Scientist: A leucine on a helix of our target, a protein adenylyltransferase, meets two tyrosines of an antibody Fv.

The target sequence is MELEEIINILKQVNNEVKQRYKAKVKGIFGSYVRGEEHAGSDIDVLVEFEKGANLLHFVGLSLFLEEKIGIKVDVVPFDTIRKEIKEQVFKEAVYL

The starting Fv is VH: QITLKESGPTLVKPTQTLTLTCTVSGFSLTRNAVHWIRQPPGKALEWLGVIVSNGRKAYNAAFMSRLTITKDNSKNQVVLTMNNMDPVDTATYYCARYDYTILAIDYWGQGTLVTVSS VL: DIQMTQSPSSLSASVGDRVTITCKASQDIGGDVAWYQQKPGKAPKLLIYDASTRYTGVPDRFSGSGYGTDFTFTISSLQPEDIATYFCQQSYDDERTFGQGTKLEIK

Computed backbone of the complex, before any changes:
């Protein structure tokens, strides 16, 4: 699946993501954006969670996005990125 | 045919460690969460904690110093360990499945009564 | 944590009556409420989730409503098999909390 297709799927589901998982998909990053992915690679998805989101929203979102994309998804909350890599992640990310 | 069944001791002495095993069937622990919830006799249900599909956990703050939840995906087992039992911990203990599609706890085990007494 | 205050604590009604049970959350929880039925000696059964969505196989006489802090559970026409304790549960935060329950009896 090409990167553009993944982005379009993420745009299409973002209203449902907000309603069900108290979240907003912001973009993607990591090996899929750099073209370095291999079989079994997770796609790294930047997410902003609303107040009141919990662990079950987090995991449920990961499973929901995986179902929609067909690739294992690593949900990364926007505010949890380690400062050592934060600049690199935000620089390389493809935003919706 | 989704089932959950709690097993373990029904009588525990004060200060002892309780270990309960939840054996599940009809769903995968890699795609579902399992909660532990207890009900003291005649009282409201009390949430203890959850282990989610990727192995992360959340615990009730009142119990987190003495509570551990683990699982073995291949054995379809979720294990509750609760240290330093006290008579106030006497309750029916349930494990229950959380369905990420509906975002709700939908299947409960039958429960096991654990009595904490000298 | 979020407290769920349920009323009444017990209720006696006749077959065919409309029964209403309420839960009040200590803060705004949106629609993050489920309702359960628990018969004596049995595990709880899910009836309603997301405040108003009926779980699969649940009869039409059971319904829920509400948003924010005030939630209502209704049995439109009470049946003999509806004798049970009913309780609400919030799922807004990690720590789940339950109402104390309403024991429903048939006159």
């Amino acid at each position: 699946m090409e990167l553009e297709e993944i982005i379009n799927i993420l745009k299409q589901v973002n209203n449902e993501v907000k309603q069900r998982y108290k979240a907003k998909v912001k973009g993607i990053f990591g090996s899929y954006v750099r073209g370095e992915e291999h079989a079994g690679s997770d796609i790294d998805v930047l997410v902003e969670f609303e107040k009141g989101a919990n662990l079950l929203h987090f995991v449920g979102l990961s499973l929901f996005l995986e179902e929609k994309i067909g690739i294992k998804v690593d949900v990364v909350p926007f505010d949890t990125i380690r400062k050592e890599i934060k600049e690199q992640v935000f620089k390389e990310a493809v935003y919706l | 045919q989704i089932t959950l069944k709690e097993s373990g001791p029904t009588l525990v002495k004060p200060t002892q460690t309780l270990t309960l095993t939840c054996t599940v069937s009809g769903f995968s622990l890699t795609r579902n969460a399992v909660h532990w919830i207890r009900q003291p006799p005649g009282k409201a249900l009390e949430w203890l904690g959850v282990i989610v599909s990727n192995g992360r956990k959340a615990y009730n703050a009142a119990f987190m110093s003495r509570l551990t939840i683990t699982k073995d995906n291949s054995k379809n087992q979720v294990v509750l360990t609760m240290n330093n039992m006290d008579p106030v911990d006497t309750a029916t203990y349930y494990c229950a499945r959380y369905d990420y599609t509906i975002l709700a706890i939908d299947y409960w085990g039958q429960g096991t009564l654990v009595t904490v007494s000298s | 944590d979020i407290q769920m205050t349920q009323s009444p604590s017990s209720l006696s009604a006749s077959v065919g009556d409309r029964v209403t049970i309420t839960c009040k959350a200590s803060q705004d929880i949106g629609g993050d409420v489920a309702w359960y039925q628990q018969k004596p000696g049995k595990a709880p059964k899910l009836l309603i989730y997301d405040a108003s969505t009926r779980y699969t196989g649940v009869p039409d006489r059971f319904s829920g409503s509400g948003y924010g802090t005030d939630f209502t559970f209704t049995i439109s026409s009470l049946q003999p098999e509806d004798i049970a304790t009913y309780f609400c549960q919030q799922s807004y935060d990690d720590e789940r909390t339950f109402g104390q329950g309403t024991k429903l009896e048939i006159k």

How do they fit together?

Colleague: The structures and binding effects here are all inferred by computation, and none is measured. Numbering is sequential along each chain, with H: marking the heavy chain, L: the light chain, and no prefix the target. Your leucine is Leu56, which meets H:Tyr98 and H:Tyr100. Its neighbours Leu55, Val59, Gly60 and Leu63 complete a hydrophobic patch covered mostly by the heavy chain. The light chain takes the polar edge, around Lys22 and Asn54.

Scientist: What happens with H:Y100L and H:L103F in CDR-H3, plus L:D94E in CDR-L3?

Colleague: That candidate ranks worse than the start. Phenylalanine adds contact with Leu56 and His57, but leucine at H:100 cannot reach Val59 and Leu63 as the tyrosine does. The longer glutamate loses the aspartate's hydrogen bond to the Leu55 backbone, and L:Tyr92 leaves Gly52. The losses seem to outweigh the gain.

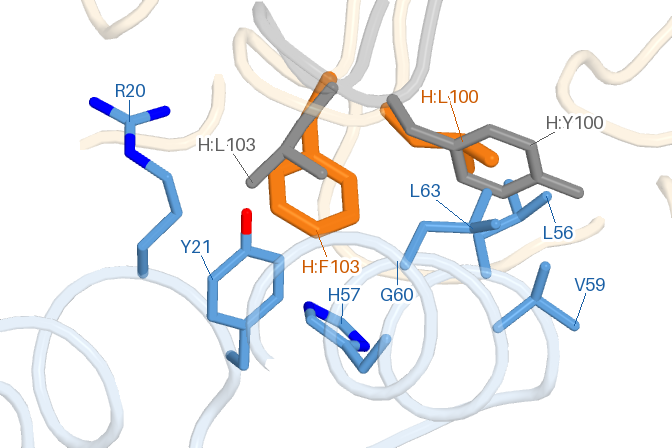
H:Y100L and H:L103F are shown near Tyr21, Leu56 and Leu63, with old side chains gray, new ones orange and target residues blue. Only one of the repeated predictions is pictured each time, with dashes for its possible hydrogen bonds; the text follows the consensus of the predictions, so the two can differ.

Scientist: And L:Y92F alone, in CDR-L3?

Colleague: It is predicted to be harmless, with no real gain, so tyrosine stays. Removing the hydroxyl costs the contact with Gly52, while the bond to Asn54, made through the binder's backbone, survives. The hydroxyl appears to matter little.

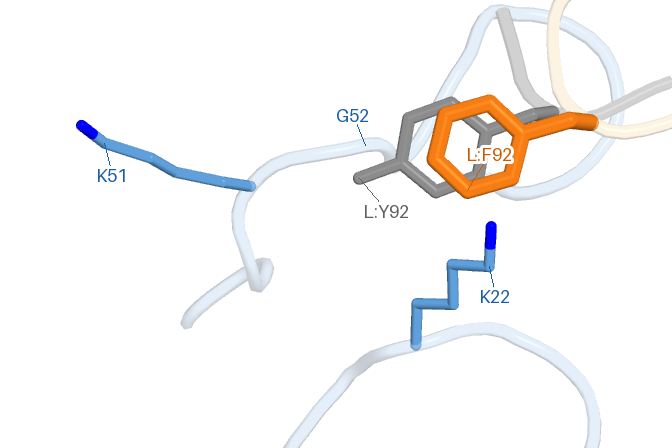
L:Y92F is shown beside Lys22, Lys51 and Gly52.

Scientist: What about L:D32N in CDR-L1, with L:Y92V and L:D93R?

Colleague: The predicted effect is negative. Neutral asparagine gives up the salt bridge from L:Asp32 to Lys22, and valine keeps the backbone bond to Asn54 but misses Gly52. Position L:93 only grazes Asn54 either way. The lost charge pair is a plausible cause, though it is not isolated.

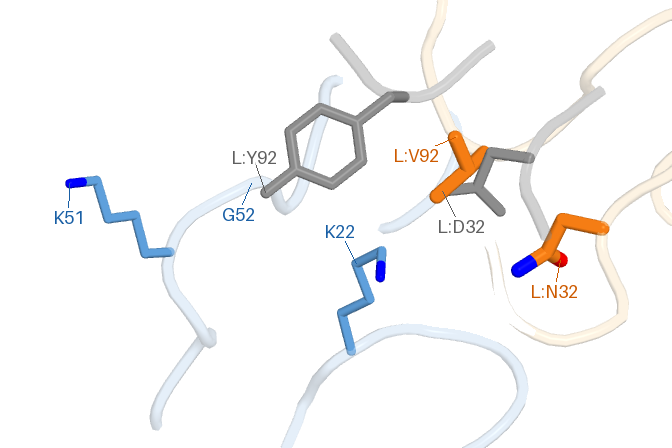
L:Y92V and L:D32N appear with Lys22, Lys51 and Gly52.

Scientist: How does H:S53G in CDR-H2 fare with L:Y92L?

Colleague: This is a poorer predicted binder. Glycine removes the serine's faint contact with Val59 and Leu63 and may loosen the loop. Leucine holds the Asn54 bond and loses Gly52, but so does the tolerated phenylalanine, so that loss alone does not explain the result.

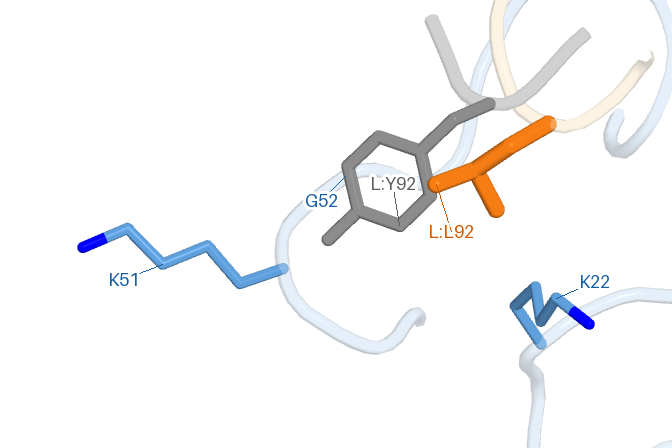
L:Y92L is drawn with Lys22, Lys51 and Gly52.

Scientist: Suppose H:S53I, H:Y100L and L:D32K come together.

Colleague: They are predicted to be severely damaging. No reliable bound arrangement emerges, so there are no new contacts to read. Putting lysine where aspartate pairs with Lys22 probably causes repulsion, and the tyrosine spanning the hydrophobic patch is gone too.

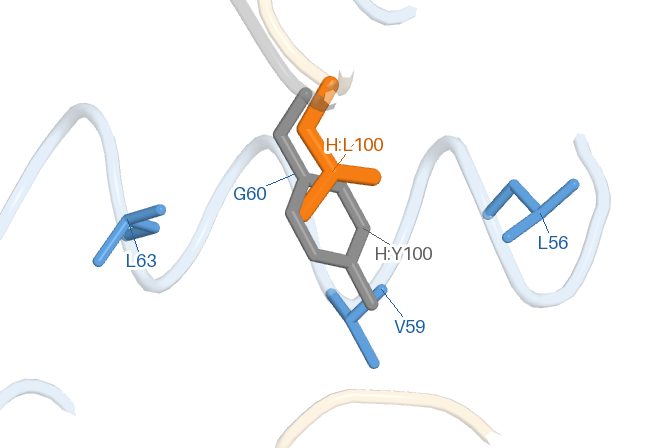
H:Y100L is shown with Leu56, Val59, Gly60 and Leu63.

Scientist: And H:Y98R and H:T101Y in CDR-H3, with L:D94L?

Colleague: That ranks far worse, again without a trustworthy model of the complex. In the start, H:Tyr98 rests on Leu56, the H:Thr101 backbone bonds to Arg20, and L:Asp94 bonds to the Leu55 backbone. Arginine would bring charge against a hydrophobic residue, and a leucine side chain cannot accept a hydrogen bond, but the blame cannot be apportioned.

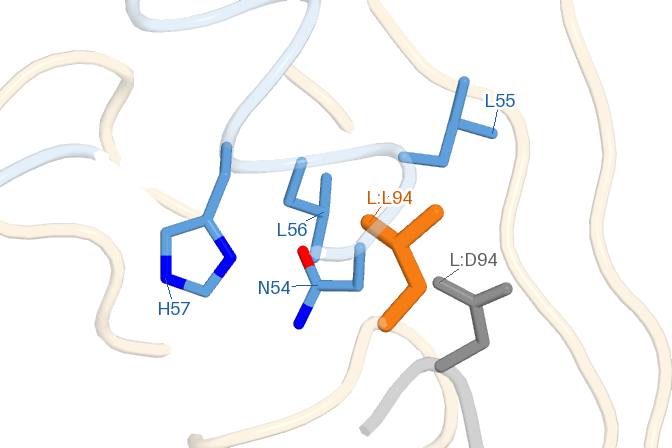
L:D94L is laid onto the earlier design's pose beside Asn54, Leu55, Leu56 and His57.

Scientist: What comes of H:A58T in CDR-H2 with L:Y92S?

Colleague: The pair is predicted to be harmful, so the start remains the running best. Position H:58 only brushes Leu55 before and after. The small serine loses both the Gly52 contact and the Asn54 bond, and L:Asp94 no longer rests against Asn54. H:Val52 gains Leu56, apparently too little to offset a looser CDR-L3.

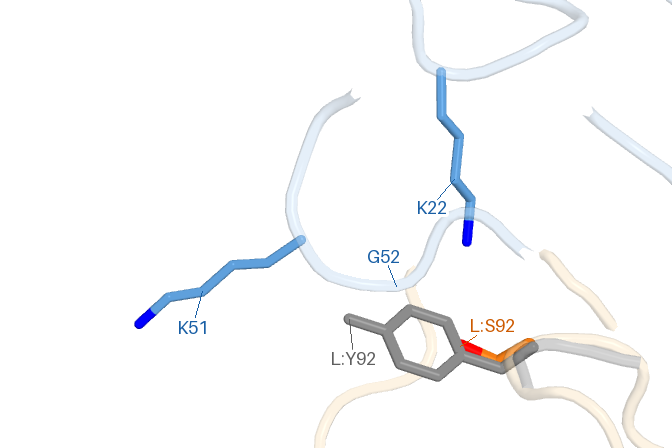
L:Y92S appears near Lys22, Lys51 and Gly52.

Scientist: How about H:L103M by itself?

Colleague: It is predicted to be advantageous and becomes the running best. Leucine lies against Arg20 and Tyr21, whereas methionine lies against Tyr21, Leu56 and His57. Its longer, unbranched side chain seems to reach the central helix more easily. Phenylalanine reaches it too, but its companion mutations obscure its own effect.

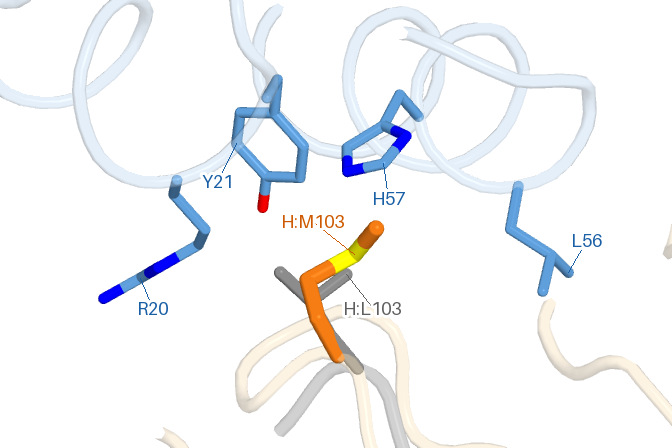
H:L103M is shown among Arg20, Tyr21, Leu56 and His57.

Scientist: On that background, what do H:V52L and H:R56F do in CDR-H2?

Colleague: They are predicted to be tolerated, ranking about level, and are not carried forward. Leucine adds Leu56 to the valine's contacts with Leu55 and Val59, and phenylalanine covers Leu55 as arginine does. That suggests H:56 mainly supplies nonpolar surface.

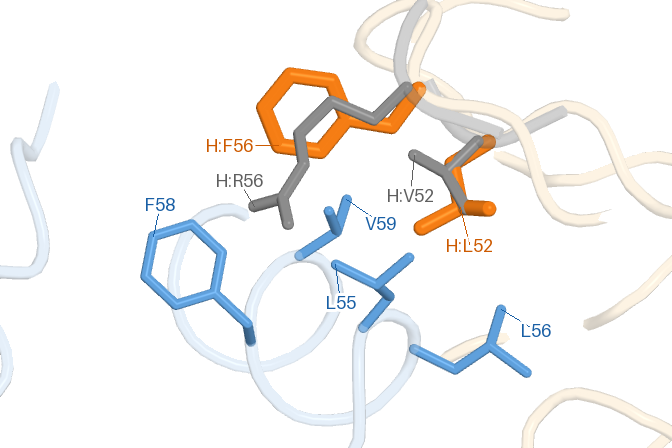
H:V52L and H:R56F are drawn with Leu55, Leu56, Phe58 and Val59.

Scientist: And L:D93E?

Colleague: The predicted effect is neutral, so aspartate stays. Both acids merely skim Asn54. Neighbouring L:Asp94 picks up a hydrogen bond to the Leu56 backbone, without evident benefit.

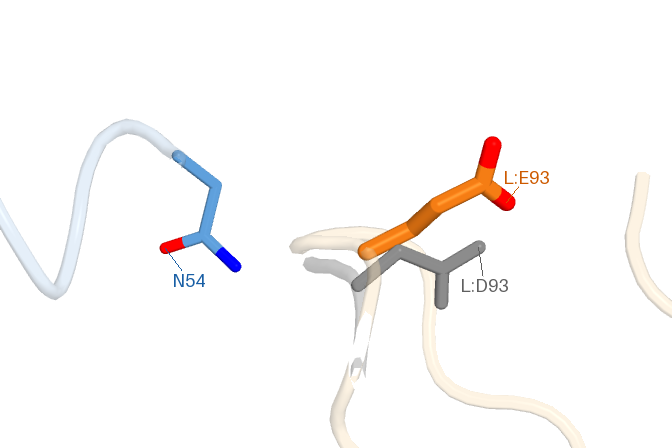
L:D93E is shown next to Asn54.

Scientist: What about H:H35M in CDR-H1 with L:D94H?

Colleague: This candidate is a better predicted binder, and both mutations enter the running best. H:His35 scarcely reaches Leu56, while methionine settles against it. Histidine at L:94 keeps the aspartate's contact with Asn54 and also meets Leu56. Enclosing that leucine more fully is a likely reason, although neither mutation can claim the credit alone.

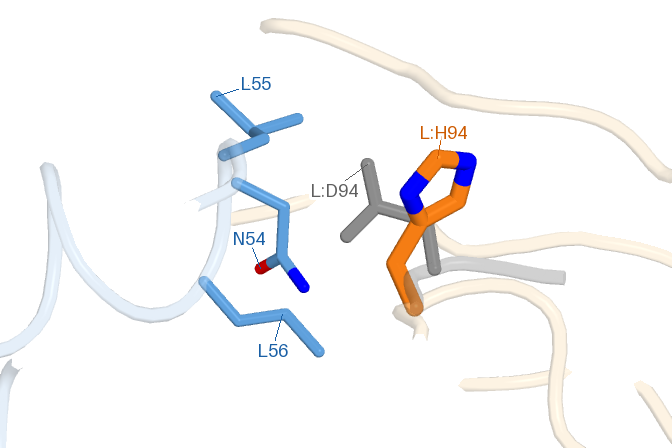
L:D94H appears with Asn54, Leu55 and Leu56.

Scientist: How do H:V50L in CDR-H2 and H:T101P compare with that?

Colleague: Their predicted effect is strongly negative. Leucine turns a marginal contact with Leu56 into a full one, and proline retains the backbone bond to Arg20. However, H:Met35 and H:Met103 both lose Leu56, and the H:Tyr100 backbone loses a hydrogen bond it has to Tyr21 in the running best. The leucine may crowd its neighbours, or the rigid proline may reshape CDR-H3.

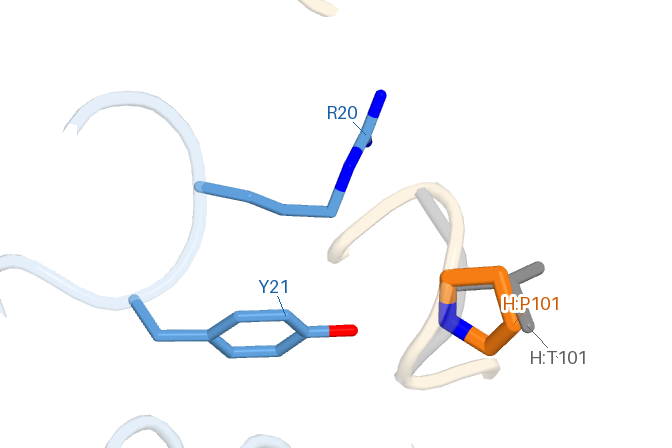
H:T101P is shown beside Arg20 and Tyr21.

Scientist: And L:D32S, L:Y92F and L:D93G together?

Colleague: They rank far worse. L:Tyr92 has only glancing contacts in the running best, whereas phenylalanine leans on Lys22 and bonds to it through the backbone. Glycine adds a backbone bond to Asn54. Against that, serine forfeits the Lys22 salt bridge and L:His94 loses Leu56. Since L:Y92F alone is tolerated in the start, suspicion falls on the missing charge or a more flexible loop.

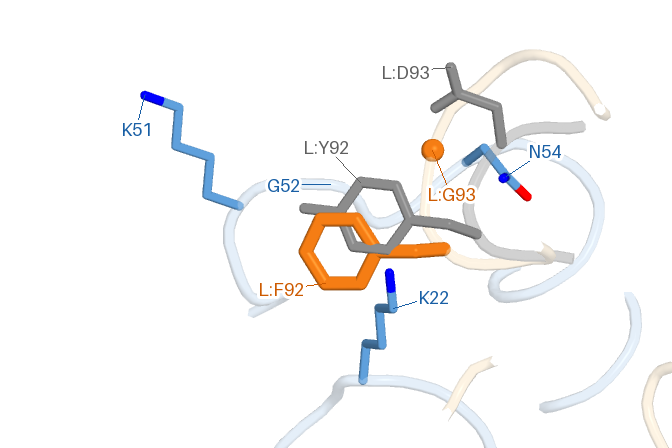
L:Y92F and L:D93G are drawn with Lys22, Lys51, Gly52 and Asn54.

Scientist: What of H:T30V and H:M35E in CDR-H1, with L:Y92D?

Colleague: The combination is predicted to be very harmful. Aspartate at L:92 gains a salt bridge to Lys22, but glutamate at H:35 hardly touches Leu56, and L:His94 loses that leucine too. Valine drops the threonine's slight contact with Leu63. Exchanging methionine for a charge beside Leu56 is probably costly, since an acid needs water or a polar partner.

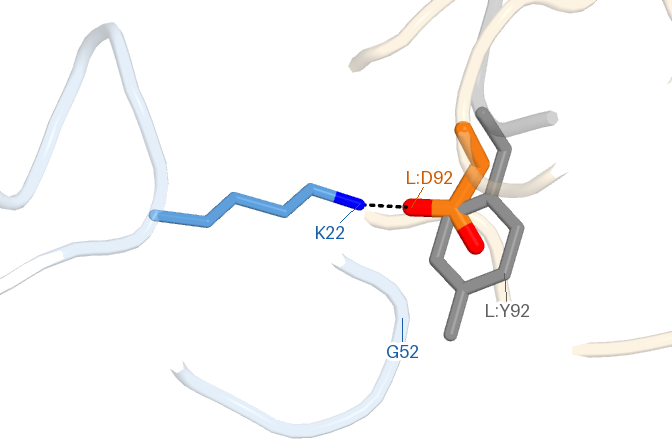
L:Y92D appears near Lys22 and Gly52.

Scientist: What happens with L:G30E in CDR-L1, plus L:H94D and L:R96Q in CDR-L3?

Colleague: They are predicted to be helpful, and all three carry forward. Glutamate forms a salt bridge to Lys22 where glycine has no steady contact. The restored L:Asp94 trades the histidine's packing against Asn54 and Leu56 for a hydrogen bond to the Leu55 backbone, while L:96 stays at the fringe of Leu56. Elsewhere, the L:Ser91 backbone bonds to Asn54 and L:Tyr92 regains Gly52, though H:Met35 loses Leu56 and H:Met103 loses a contact it has by now regained with Arg20. A better match to the polar edge may explain the gain.

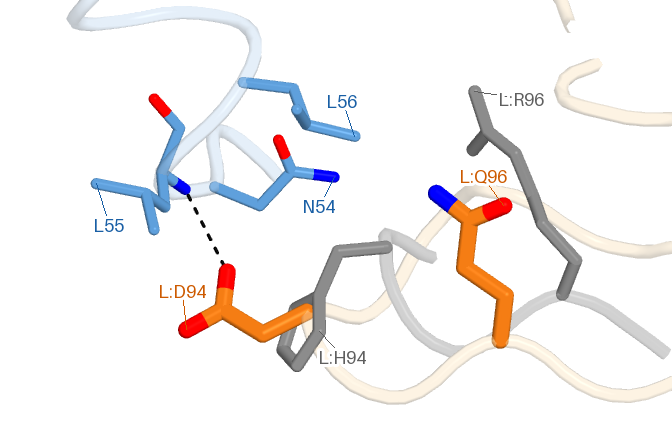
L:H94D and L:R96Q are shown with Asn54, Leu55 and Leu56.

Scientist: And H:R56I and H:K57L in CDR-H2, with L:Q96W?

Colleague: That is a much poorer predicted binder. Isoleucine still covers Leu55, H:57 still only grazes it, and tryptophan presses against Leu56 where glutamine hardly reaches. These contacts do not explain the drop. The bulky ring might strain the junction between the antibody's chains.

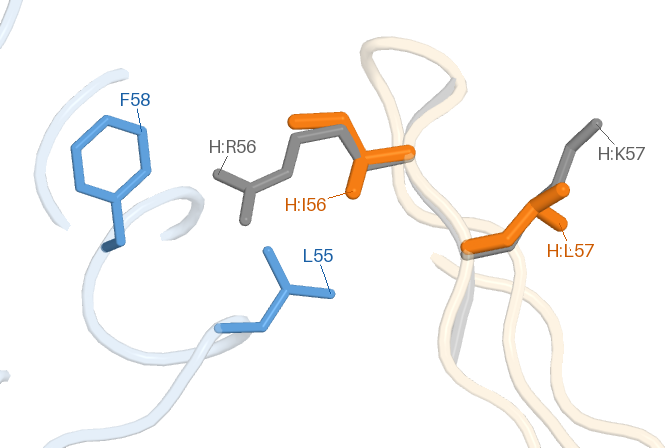
H:R56I and H:K57L are drawn beside Leu55 and Phe58.

Scientist: Which candidate is best overall?

Colleague: The one carrying H:H35M, H:L103M, L:G30E and L:R96Q. It ranks far better than the start, and its interface is predicted with confidence.

Its sequence is VH: QITLKESGPTLVKPTQTLTLTCTVSGFSLTRNAVMWIRQPPGKALEWLGVIVSNGRKAYNAAFMSRLTITKDNSKNQVVLTMNNMDPVDTATYYCARYDYTIMAIDYWGQGTLVTVSS VL: DIQMTQSPSSLSASVGDRVTITCKASQDIEGDVAWYQQKPGKAPKLLIYDASTRYTGVPDRFSGSGYGTDFTFTISSLQPEDIATYFCQQSYDDEQTFGQGTKLEIK

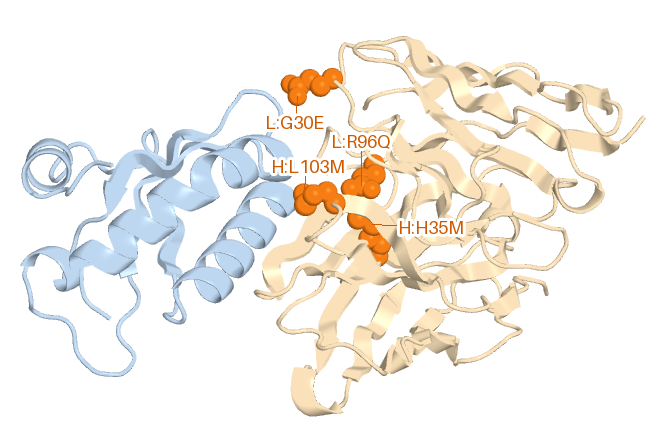
The whole final complex is shown with the target pale blue, the binder pale orange and side chains that differ from the start as orange spheres.

Scientist: So what does this target want from a binder?

Colleague: The predictions favor hydrophobic cover for the helix around Leu56. H:Tyr98 and H:Tyr100 supply aromatic rings, H:Val52 and H:Arg56 cover Leu55 with some room for substitution, and flexible H:Met103 spans Tyr21, Leu56 and His57. That methionine is the only gain traced to a single mutation.

At the polar edge, they favor acids at L:30 and L:32 for Lys22, aspartate at L:94 for the Leu55 backbone, though histidine can also serve there, and an aromatic residue at L:92, in a loop whose backbone bonds to Asn54.

They disfavor candidates that remove the L:32 acid, shrink H:Tyr100, or put charge at H:35 or H:98. Extra bulk at H:50 or L:96 and proline at H:101 are also suspect, although all these warnings come from combined mutations. Added contact with Leu56 is not enough by itself to improve predicted binding.